# Substitutions in an antibody Fv against an archaeal Sm-like protein

The target was a putative snRNP Sm-like protein from Archaea. The site lay on its beta strands and adjoining loops, where acidic and basic side chains sat beside a small nonpolar patch.

Target sequence: MMNANVNFTQERPFDLLNKSIGKQVLVRLKNNLSIRGKITSFDAHMNIVMDGAEELDSSGELKAKLGIILLRGGNIIFVSPT

Starting Fv: VH: QVQLQESGPGLVKPSETLSLTCTVSGFPVGDDYNHWVRQAPGKGLEWLGVISPSGAKSYNTPFTSRLTISVDTSKNQFSLKLSSVTAADTAVYYCARNDNNSDYHWGQGTLVTVSS VL: EIVLTQSPDFQSVTPKEKVTITCRASQSIGINLHWYQQKPDQSPKLLIKHASTLMSGIPSRFSGSGSGTDFTLTINSLEAEDAATYYCQQDYRYPLTFGQGTKLEIK

Structure prediction before any mutation:
Amino acid sequence: MMNANVNFTQERPFDLLNKSIGKQVLVRLKNNLSIRGKITSFDAHMNIVMDGAEELDSSGELKAKLGIILLRGGNIIFVSPT
Amino acid sequence: QVQLQESGPGLVKPSETLSLTCTVSGFPVGDDYNHWVRQAPGKGLEWLGVISPSGAKSYNTPFTSRLTISVDTSKNQFSLKLSSVTAADTAVYYCARNDNNSDYHWGQGTLVTVSS
Amino acid sequence: EIVLTQSPDFQSVTPKEKVTITCRASQSIGINLHWYQQKPDQSPKLLIKHASTLMSGIPSRFSGSGSGTDFTLTINSLEAEDAATYYCQQDYRYPLTFGQGTKLEIK
């Protein structure tokens, strides 16, 4: 019986996204906006479907309630697990 | 059924802090957008601010330096603190909540009078 | 900040007549506009969400239309109980804003 410790240096990039499905993440876009919400799915191009999505400005202030959205992978700078 | 009830002192002295609590039943407070709105006697509705399910906040511009909204998930409550009040802050204060589909629910409102 | 301007501010109306209230937004808000009814000493009651979706329990004489900047609330056959103040509200962008209100009275 072993603890399920993840070795971060061996984790593939999509393993991080898979582990984040159903959880809140922060996504930074090229236009300096951030989107926070729950990832529900993604594809090989890093297009991400989010539920309960919120637009935040650079100070973290809530700017808009977006609900269900598709983020195109080409606009994403990073995805941060909360 | 979701229900919201405001509570707090009905009379506050000028320069003091107005403090209100909204008790939520029928739904977890942390899953909602939780708002405070007020209405001065004979006037329209004025949105004060929100705290989101993620903990993000937005305050209406005139109130950014005086307003604090917080959530207590253990009591299923959210709260308003408005510092340095004047007679202009006399109003009926409402708590309200919505989900991602803009299904807004409102409390009954509580009158707060600011008087020396 | 998105300003909502209602018209008219006040209207006195004969029962059974059609009433039209408009709400104009200072920028496009899509369909993120909601209509409320408020009677004296009561909290606001959501009538219509997303410009045109009638809430459960609201009489079918109420309807909403519009998108973008121009929105309309219609009461097709006014009842005495419809005497109230009506507000539009947007949740497209924070800060959330309300129109200044339209007070309806019965002649």

All structures and binding outcomes here were predicted by computer, and none was measured. HC and LC mark the binder's heavy and light chains, and numbering runs sequentially along each chain, without an antibody numbering scheme. Each candidate was built on the best design so far, called the working design, and compared with it.

## CDR-H2, CDR-L3 and their neighbours along the strands

The first candidate was HC V50A + LC R93T. HC Val50 in CDR-H2 only grazed target Leu62, while LC Arg93 in CDR-L3 formed a salt bridge with target Glu55. Predicted binding was far weaker than that of the starting Fv, which remained the working design. The variant could not be placed reliably on the target. Losing the charge pair was a plausible cause, but the smaller alanine might also have loosened support for the loops.

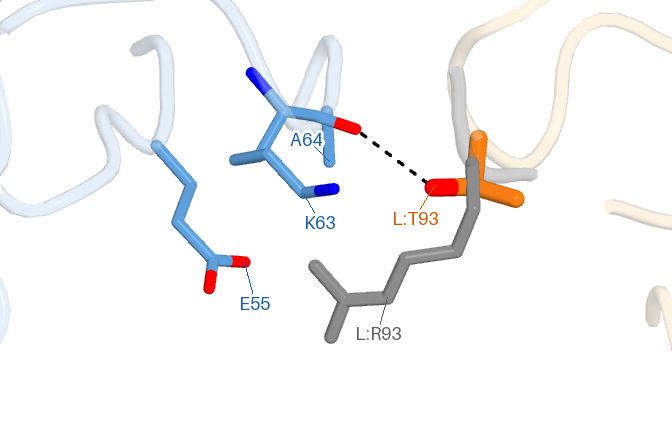
LC R93T is shown near target Glu55, Lys63 and Ala64, with the old side chain gray, the new one orange and target residues blue. Only one of the repeated predictions is pictured each time, with dashes for its possible hydrogen bonds; a bond that most other predictions lack is treated as absent in the text.

HC A56S added a hydroxyl to a CDR-H2 alanine that rested against target Leu62. The result was no real shift in computed binding, and alanine stayed. Serine kept the Leu62 contact and hydrogen bonded to target Arg36 and Glu54. Polar groups must give up water to pair with each other, so the new bonds may only have repaid that cost.

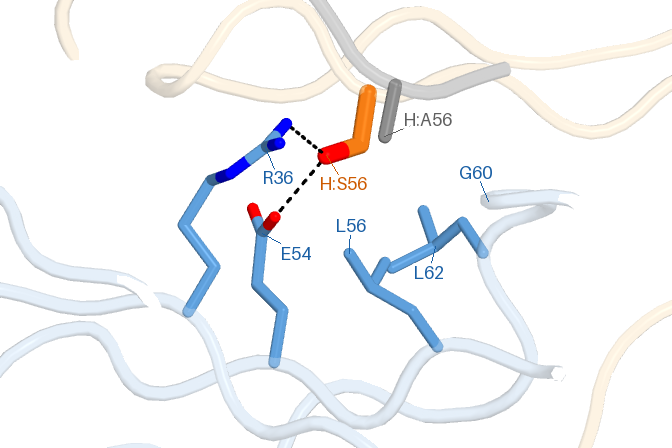
HC A56S is shown with target Arg36, Glu54, Leu56, Gly60 and Leu62.

HC S54W + HC Y59K altered two CDR-H2 positions. HC Ser54 lay against target Arg36 and hydrogen bonded to target Glu54, whereas HC Tyr59 just brushed target Glu61. In short, the prediction was worse binding, and the pair was dropped. No dependable model of the complex emerged. Tryptophan may have been a poor substitute for a small hydroxyl beside Glu54, though its effect could not be separated from the lysine's.

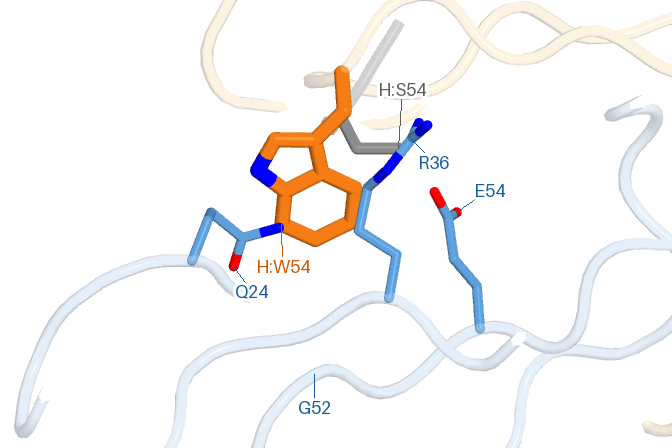
HC S54W is shown with target Gln24, Arg36, Gly52 and Glu54.

In HC S52D + LC Y94D, the original serine hydrogen bonded to target Glu54. The tyrosine lay across target Leu62, Lys63 and Ala64, with a main-chain hydrogen bond to the Lys63 backbone. These substitutions were expected to make binding much weaker and were not kept. The bound arrangement was uncertain, but chemistry suggested two problems: HC Asp52 could repel Glu54, and LC Asp94 replaced a broad packing surface with a small charged group.

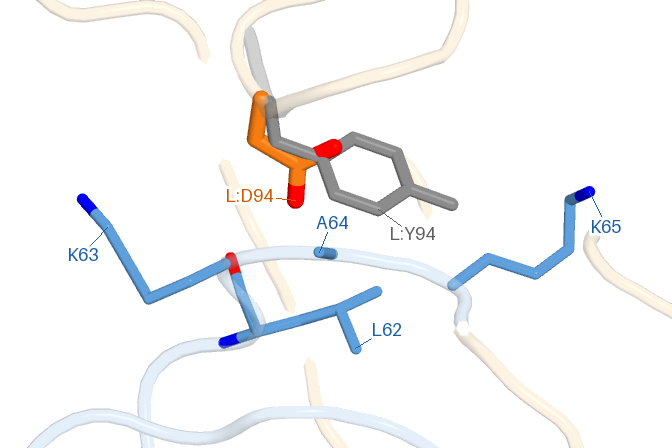
LC Y94D is overlaid on the earlier design's pose, beside target Leu62, Lys63, Ala64 and Lys65.

HC K57N + HC S58N changed the part of CDR-H2 alongside target Leu62. HC Lys57 paired with that residue backbone to backbone, and HC Ser58 packed against it. Carrying both asparagines, the binder had a weaker modelled interaction, so the working design stood. There was no trustworthy structure to inspect. A backbone bond does not require a particular side chain, but the substitutions might have shifted the local shape that presented it.

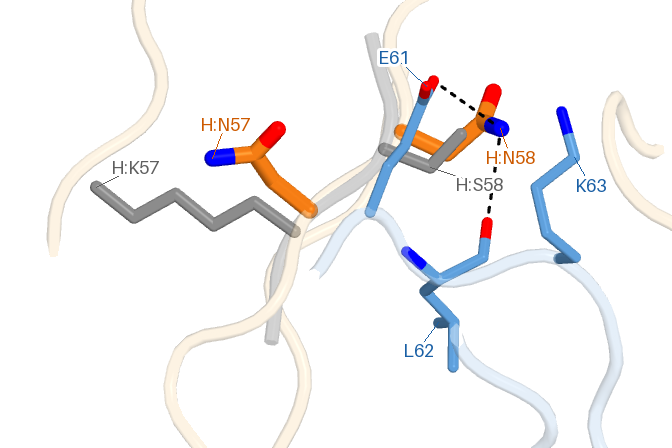
HC K57N + HC S58N is shown with target Glu61, Leu62 and Lys63.

HC Y33K + HC A56S reached into CDR-H1, where HC Tyr33 hydrogen bonded to target Glu54 and packed against both Glu54 and Lys65. HC Ala56 contacted target Leu62. This candidate's predicted binding fell far below that of the working design, and it was discarded. Its position on the target was unresolved. Since HC A56S alone had been neutral, suspicion fell on HC Y33K, which removed the ring and put a positive charge near target Lys65.

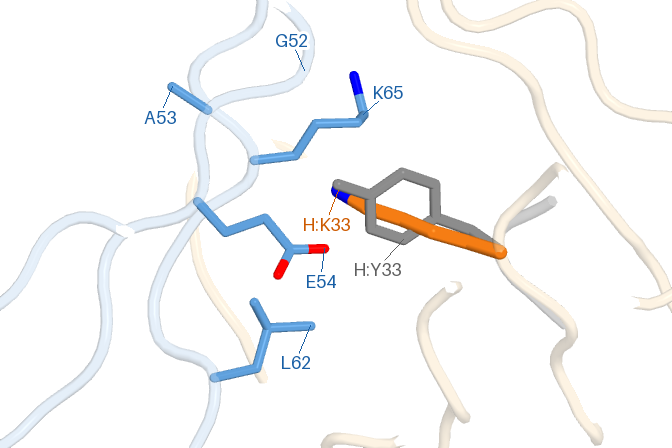
HC Y33K is overlaid on the earlier design's pose, near target Glu54, Leu62 and Lys65.

## CDR-H3 and the light-chain loops beside it

The next candidate was HC N100Q + LC N32L. HC Asn100 in CDR-H3 made only glancing contact with target Gly52 and Lys65, and LC Asn32 in CDR-L1 had no consistent target partner. Introducing the pair improved predicted binding, and both entered the working design. HC Gln100 now packed against Gly52, while LC Leu32 still made no lasting contact. Glutamine's extra methylene may have helped it reach the backbone that glycine leaves exposed. An indirect contribution from the leucine was also possible, as neither was tried alone.

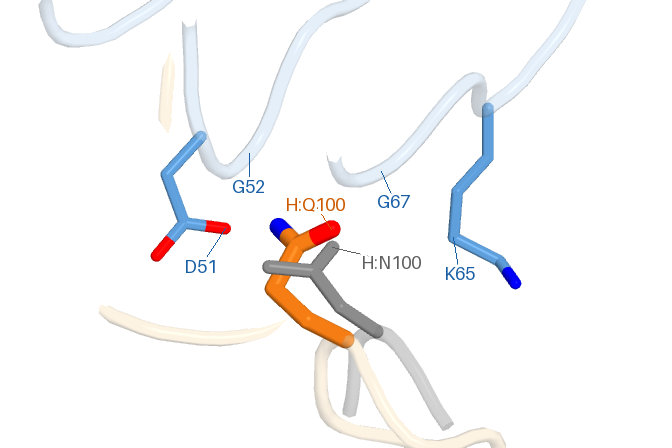
HC N100Q is shown with target Asp51, Gly52, Lys65 and Gly67.

HC N98D replaced a CDR-H3 asparagine that only skimmed target Lys65. The computed verdict was better binding, and the substitution was carried forward. HC Asp98 formed a salt bridge with Lys65, although HC Tyr33 stopped packing against target Glu54. Aspartate is nearly the same size as asparagine, so it probably supplied a complementary charge without needing more room. It joined LC Asp91, which already formed a salt bridge with that lysine, and HC Ser102, which hydrogen bonded to it.

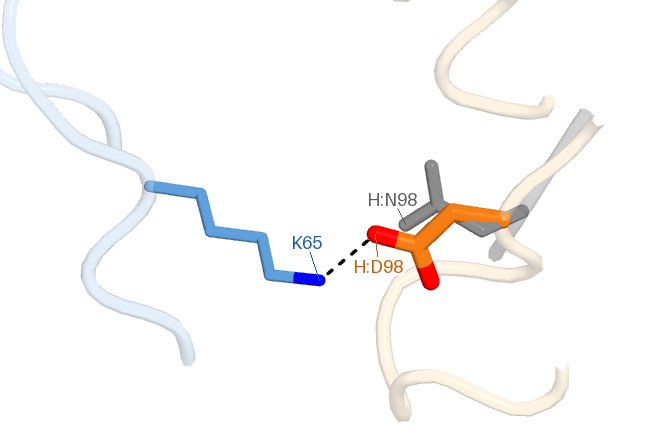
HC N98D is shown with target Lys65.

LC L96D put an acid in place of a CDR-L3 leucine that had no regular contact with the target. Binding was expected to be essentially no different, and leucine was retained. The aspartate found no partner either, though LC Asp91 gained packing against target Lys65. Extra negative charge apparently offered little without a direct pairing.

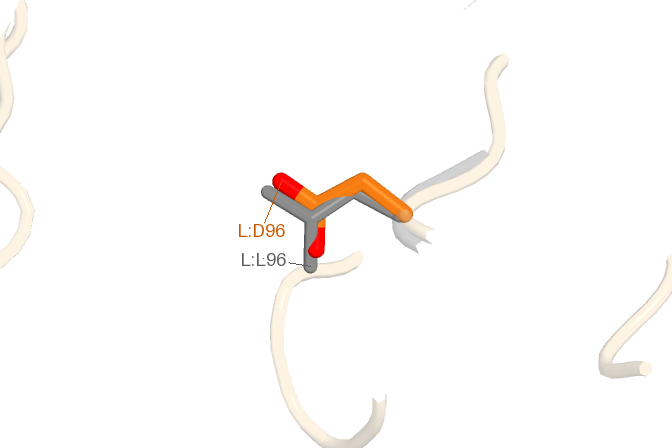
LC L96D is shown with no target residue close enough to draw.

HC D103N removed the charge from a CDR-H3 aspartate that also lacked a stable target contact. With it, the modelled interaction roughly matched that of the working design, which was left unchanged. The asparagine did not engage the target, suggesting that this charge mattered little to recognition.

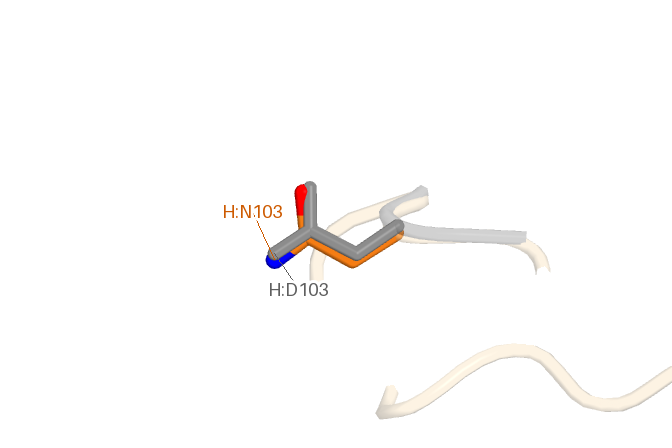
HC D103N is shown without target residues, as none lay close enough.

## The CDR-L3 edge and the charged residues of the site

LC R93E reversed the charge of the arginine that paired with target Glu55. The variant was predicted to bind more weakly than the working design and was set aside. The salt bridge disappeared, LC Glu93 merely brushed target Lys63, and HC Ser54 lost its packing against target Arg36. The missing attraction was the likely cause, perhaps with added repulsion between the glutamates.

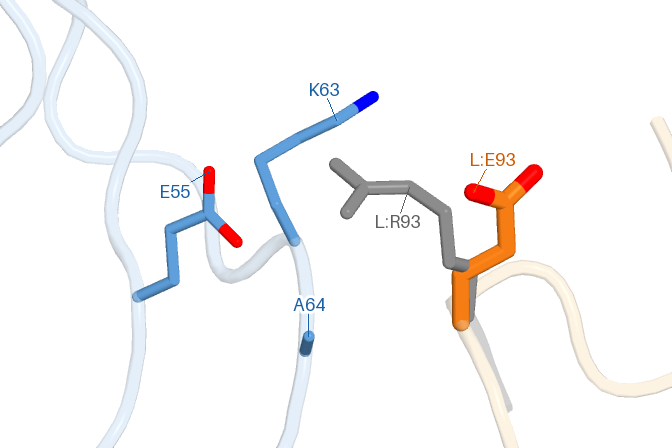
LC R93E is shown with target Glu55, Lys63 and Ala64.

LC Y94F took the hydroxyl off the ring lying over target Leu62, Lys63 and Ala64. This brought no appreciable shift in predicted binding, and tyrosine stayed. Phenylalanine preserved the packing and the backbone bond to Lys63. Elsewhere, HC Tyr104 replaced HC Ser102 as a hydrogen bond partner of target Lys65. The ring and main chain therefore seemed to do the work at LC position 94.

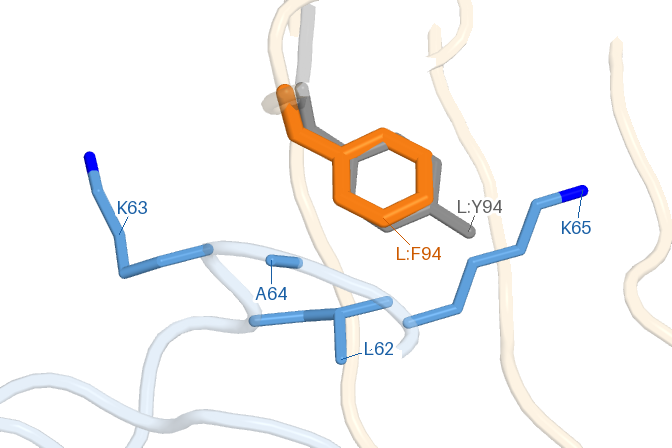
LC Y94F is shown with target Leu62, Lys63, Ala64 and Lys65.

HC S54W + LC R93Q changed both the serine touching target Arg36 and Glu54 and the arginine paired with target Glu55. The prediction came down to worse binding, and neither was adopted. HC Trp54 packed against target Gln24, Gly52 and Glu54 and made a backbone hydrogen bond to Arg36, while HC Asp98 gained packing against target Lys65. However, the serine's bond to Glu54 was gone, and LC Gln93 only grazed target Lys63 and Ala64. The added packing apparently did not make up for the lost polar pairings.

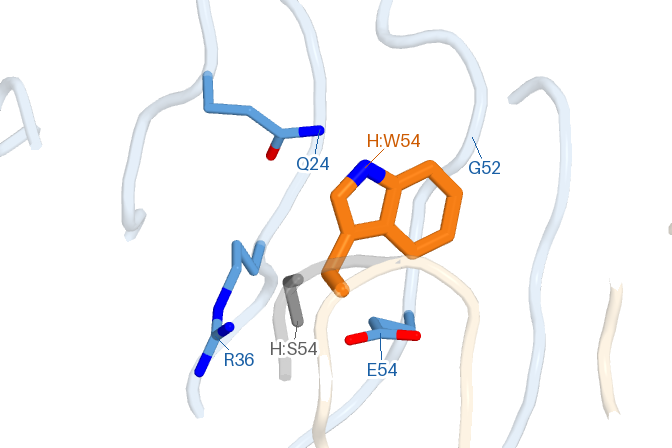
HC S54W is shown among target Gln24, Arg36, Gly52 and Glu54.

LC Y92F + LC R93T altered adjacent CDR-L3 residues: a tyrosine in light contact with target Ala64 and the arginine bridging to target Glu55. Together they were expected to weaken binding, so the working design held. LC Phe92 touched Ala64 just as faintly, and LC Thr93 hydrogen bonded to the backbone of target Lys63. The lost salt bridge looked the likelier cause, since little changed at position 92.

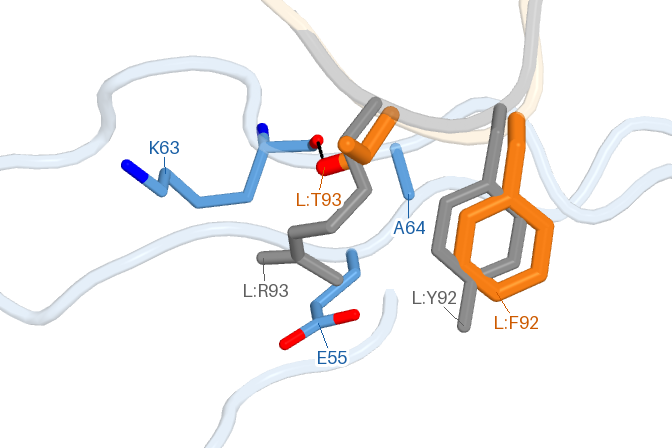
LC Y92F + LC R93T is shown with target Glu55, Lys63 and Ala64.

LC R93T alone again replaced the partner of target Glu55. With only this substitution, the binder had a weaker computed interaction than the working design, and arginine was kept. Threonine bonded to the target Lys63 backbone as before, and HC Asp98 gained packing against target Lys65. This isolated LC position 93, where a short neutral side chain seemed unable to replace arginine's reach and charge, even with a hydrogen bond of its own.

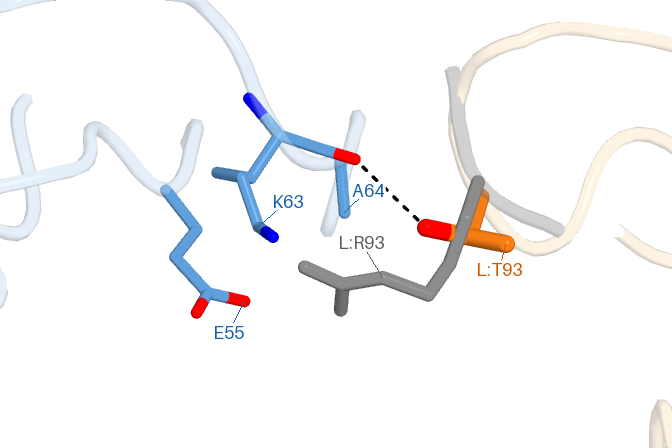
LC R93T is shown beside target Glu55, Lys63 and Ala64.

HC D98M + LC R93N exchanged the residues that formed salt bridges with target Lys65 and Glu55, respectively. Predicted binding was far weaker than for the working design, and the candidate went no further. Its contacts could not be read with confidence. Removing both charge pairs was a reasonable explanation, though the share of each was unknown.

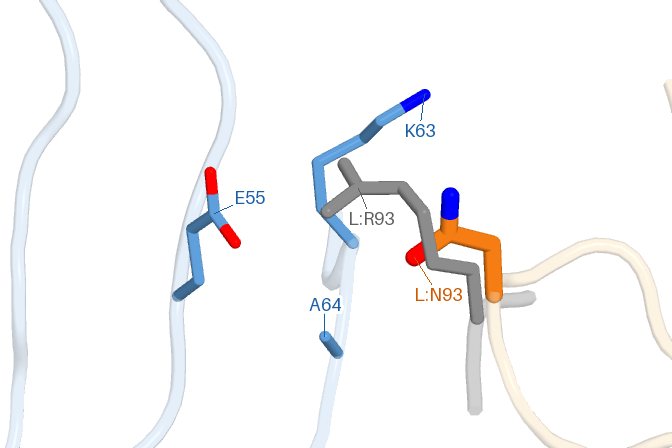
LC R93N is shown with target Glu55, Lys63 and Ala64.

HC S54V + LC R93Q replaced the serine beside target Arg36 and Glu54 along with the arginine facing target Glu55. What followed was a large decline in modelled binding, and the pair was rejected. HC Val54 packed against target Gln24 and Arg36 but had no hydroxyl for Glu54, while LC Gln93 scarcely reached target Lys63 and Ala64. The drop was larger than with tryptophan alongside the same glutamine, perhaps because valine offered less compensating contact.

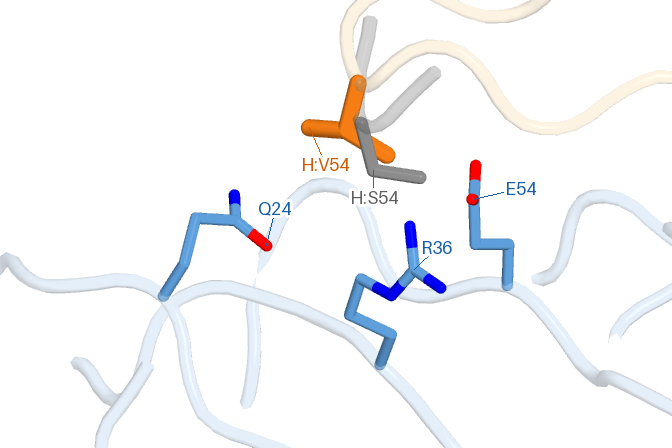
HC S54V is shown with target Gln24, Arg36 and Glu54.

HC D98P put proline in place of the aspartate paired with target Lys65. The forecast was worse binding, so aspartate remained. Proline made no sustained target contact. HC Asp99 took up a salt bridge with Lys65, but LC Asp91 lost its own. A neighbouring acid apparently could not reproduce the earlier arrangement, and proline's restricted backbone may also have reshaped the loop.

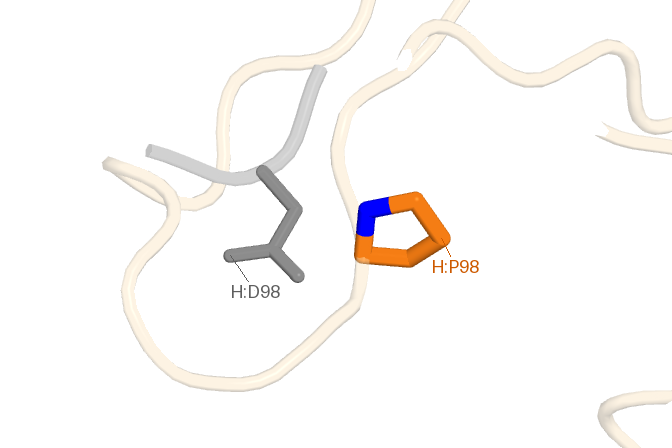
HC D98P is shown with the old binder overlaid on the new pose and no target residue near enough to draw.

## The whole interface

The best design overall carried HC N98D + HC N100Q + LC N32L. Its predicted binding was far better than that of the starting Fv, with moderate confidence in the modelled interface.

Final Fv: VH: QVQLQESGPGLVKPSETLSLTCTVSGFPVGDDYNHWVRQAPGKGLEWLGVISPSGAKSYNTPFTSRLTISVDTSKNQFSLKLSSVTAADTAVYYCARDDQNSDYHWGQGTLVTVSS VL: EIVLTQSPDFQSVTPKEKVTITCRASQSIGILLHWYQQKPDQSPKLLIKHASTLMSGIPSRFSGSGSGTDFTLTINSLEAEDAATYYCQQDYRYPLTFGQGTKLEIK

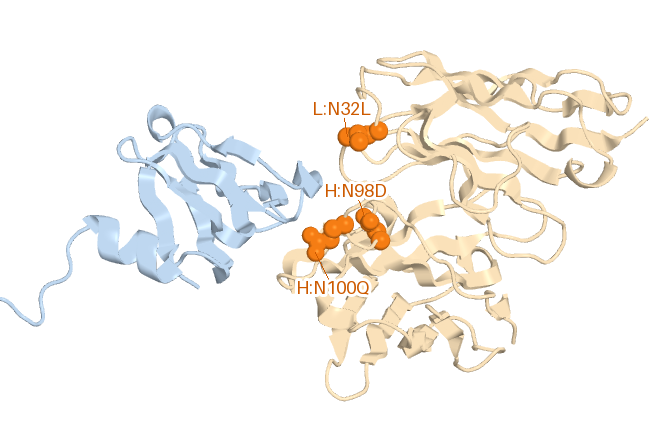
The final complex is shown with the target pale blue, the binder pale orange and the side chains that differ from the start as orange spheres.

The predictions favored charges placed directly against their partners. Target Lys65 was best served by aspartate at HC position 98, alongside LC Asp91, and target Glu55 by LC Arg93. Every candidate that replaced that arginine fared worse. Charge changes without direct contact, at LC position 96 and HC position 103, made little difference.

Around target Glu54, the favored design kept the hydroxyls of HC Tyr33, Ser52 and Ser54, although the evidence came from paired substitutions. Along target Leu62 to Ala64, it kept the backbone pairing of HC Lys57, small residues at HC positions 56 and 58, and an aromatic ring at LC position 94, where tyrosine and phenylalanine served about equally. HC Gln100 and LC Leu32 were supported only as a pair.

On these predictions, the things to avoid were breaking the salt bridges, putting like charges beside target Glu54 or Lys65, and trading a well-placed polar group for nonpolar bulk.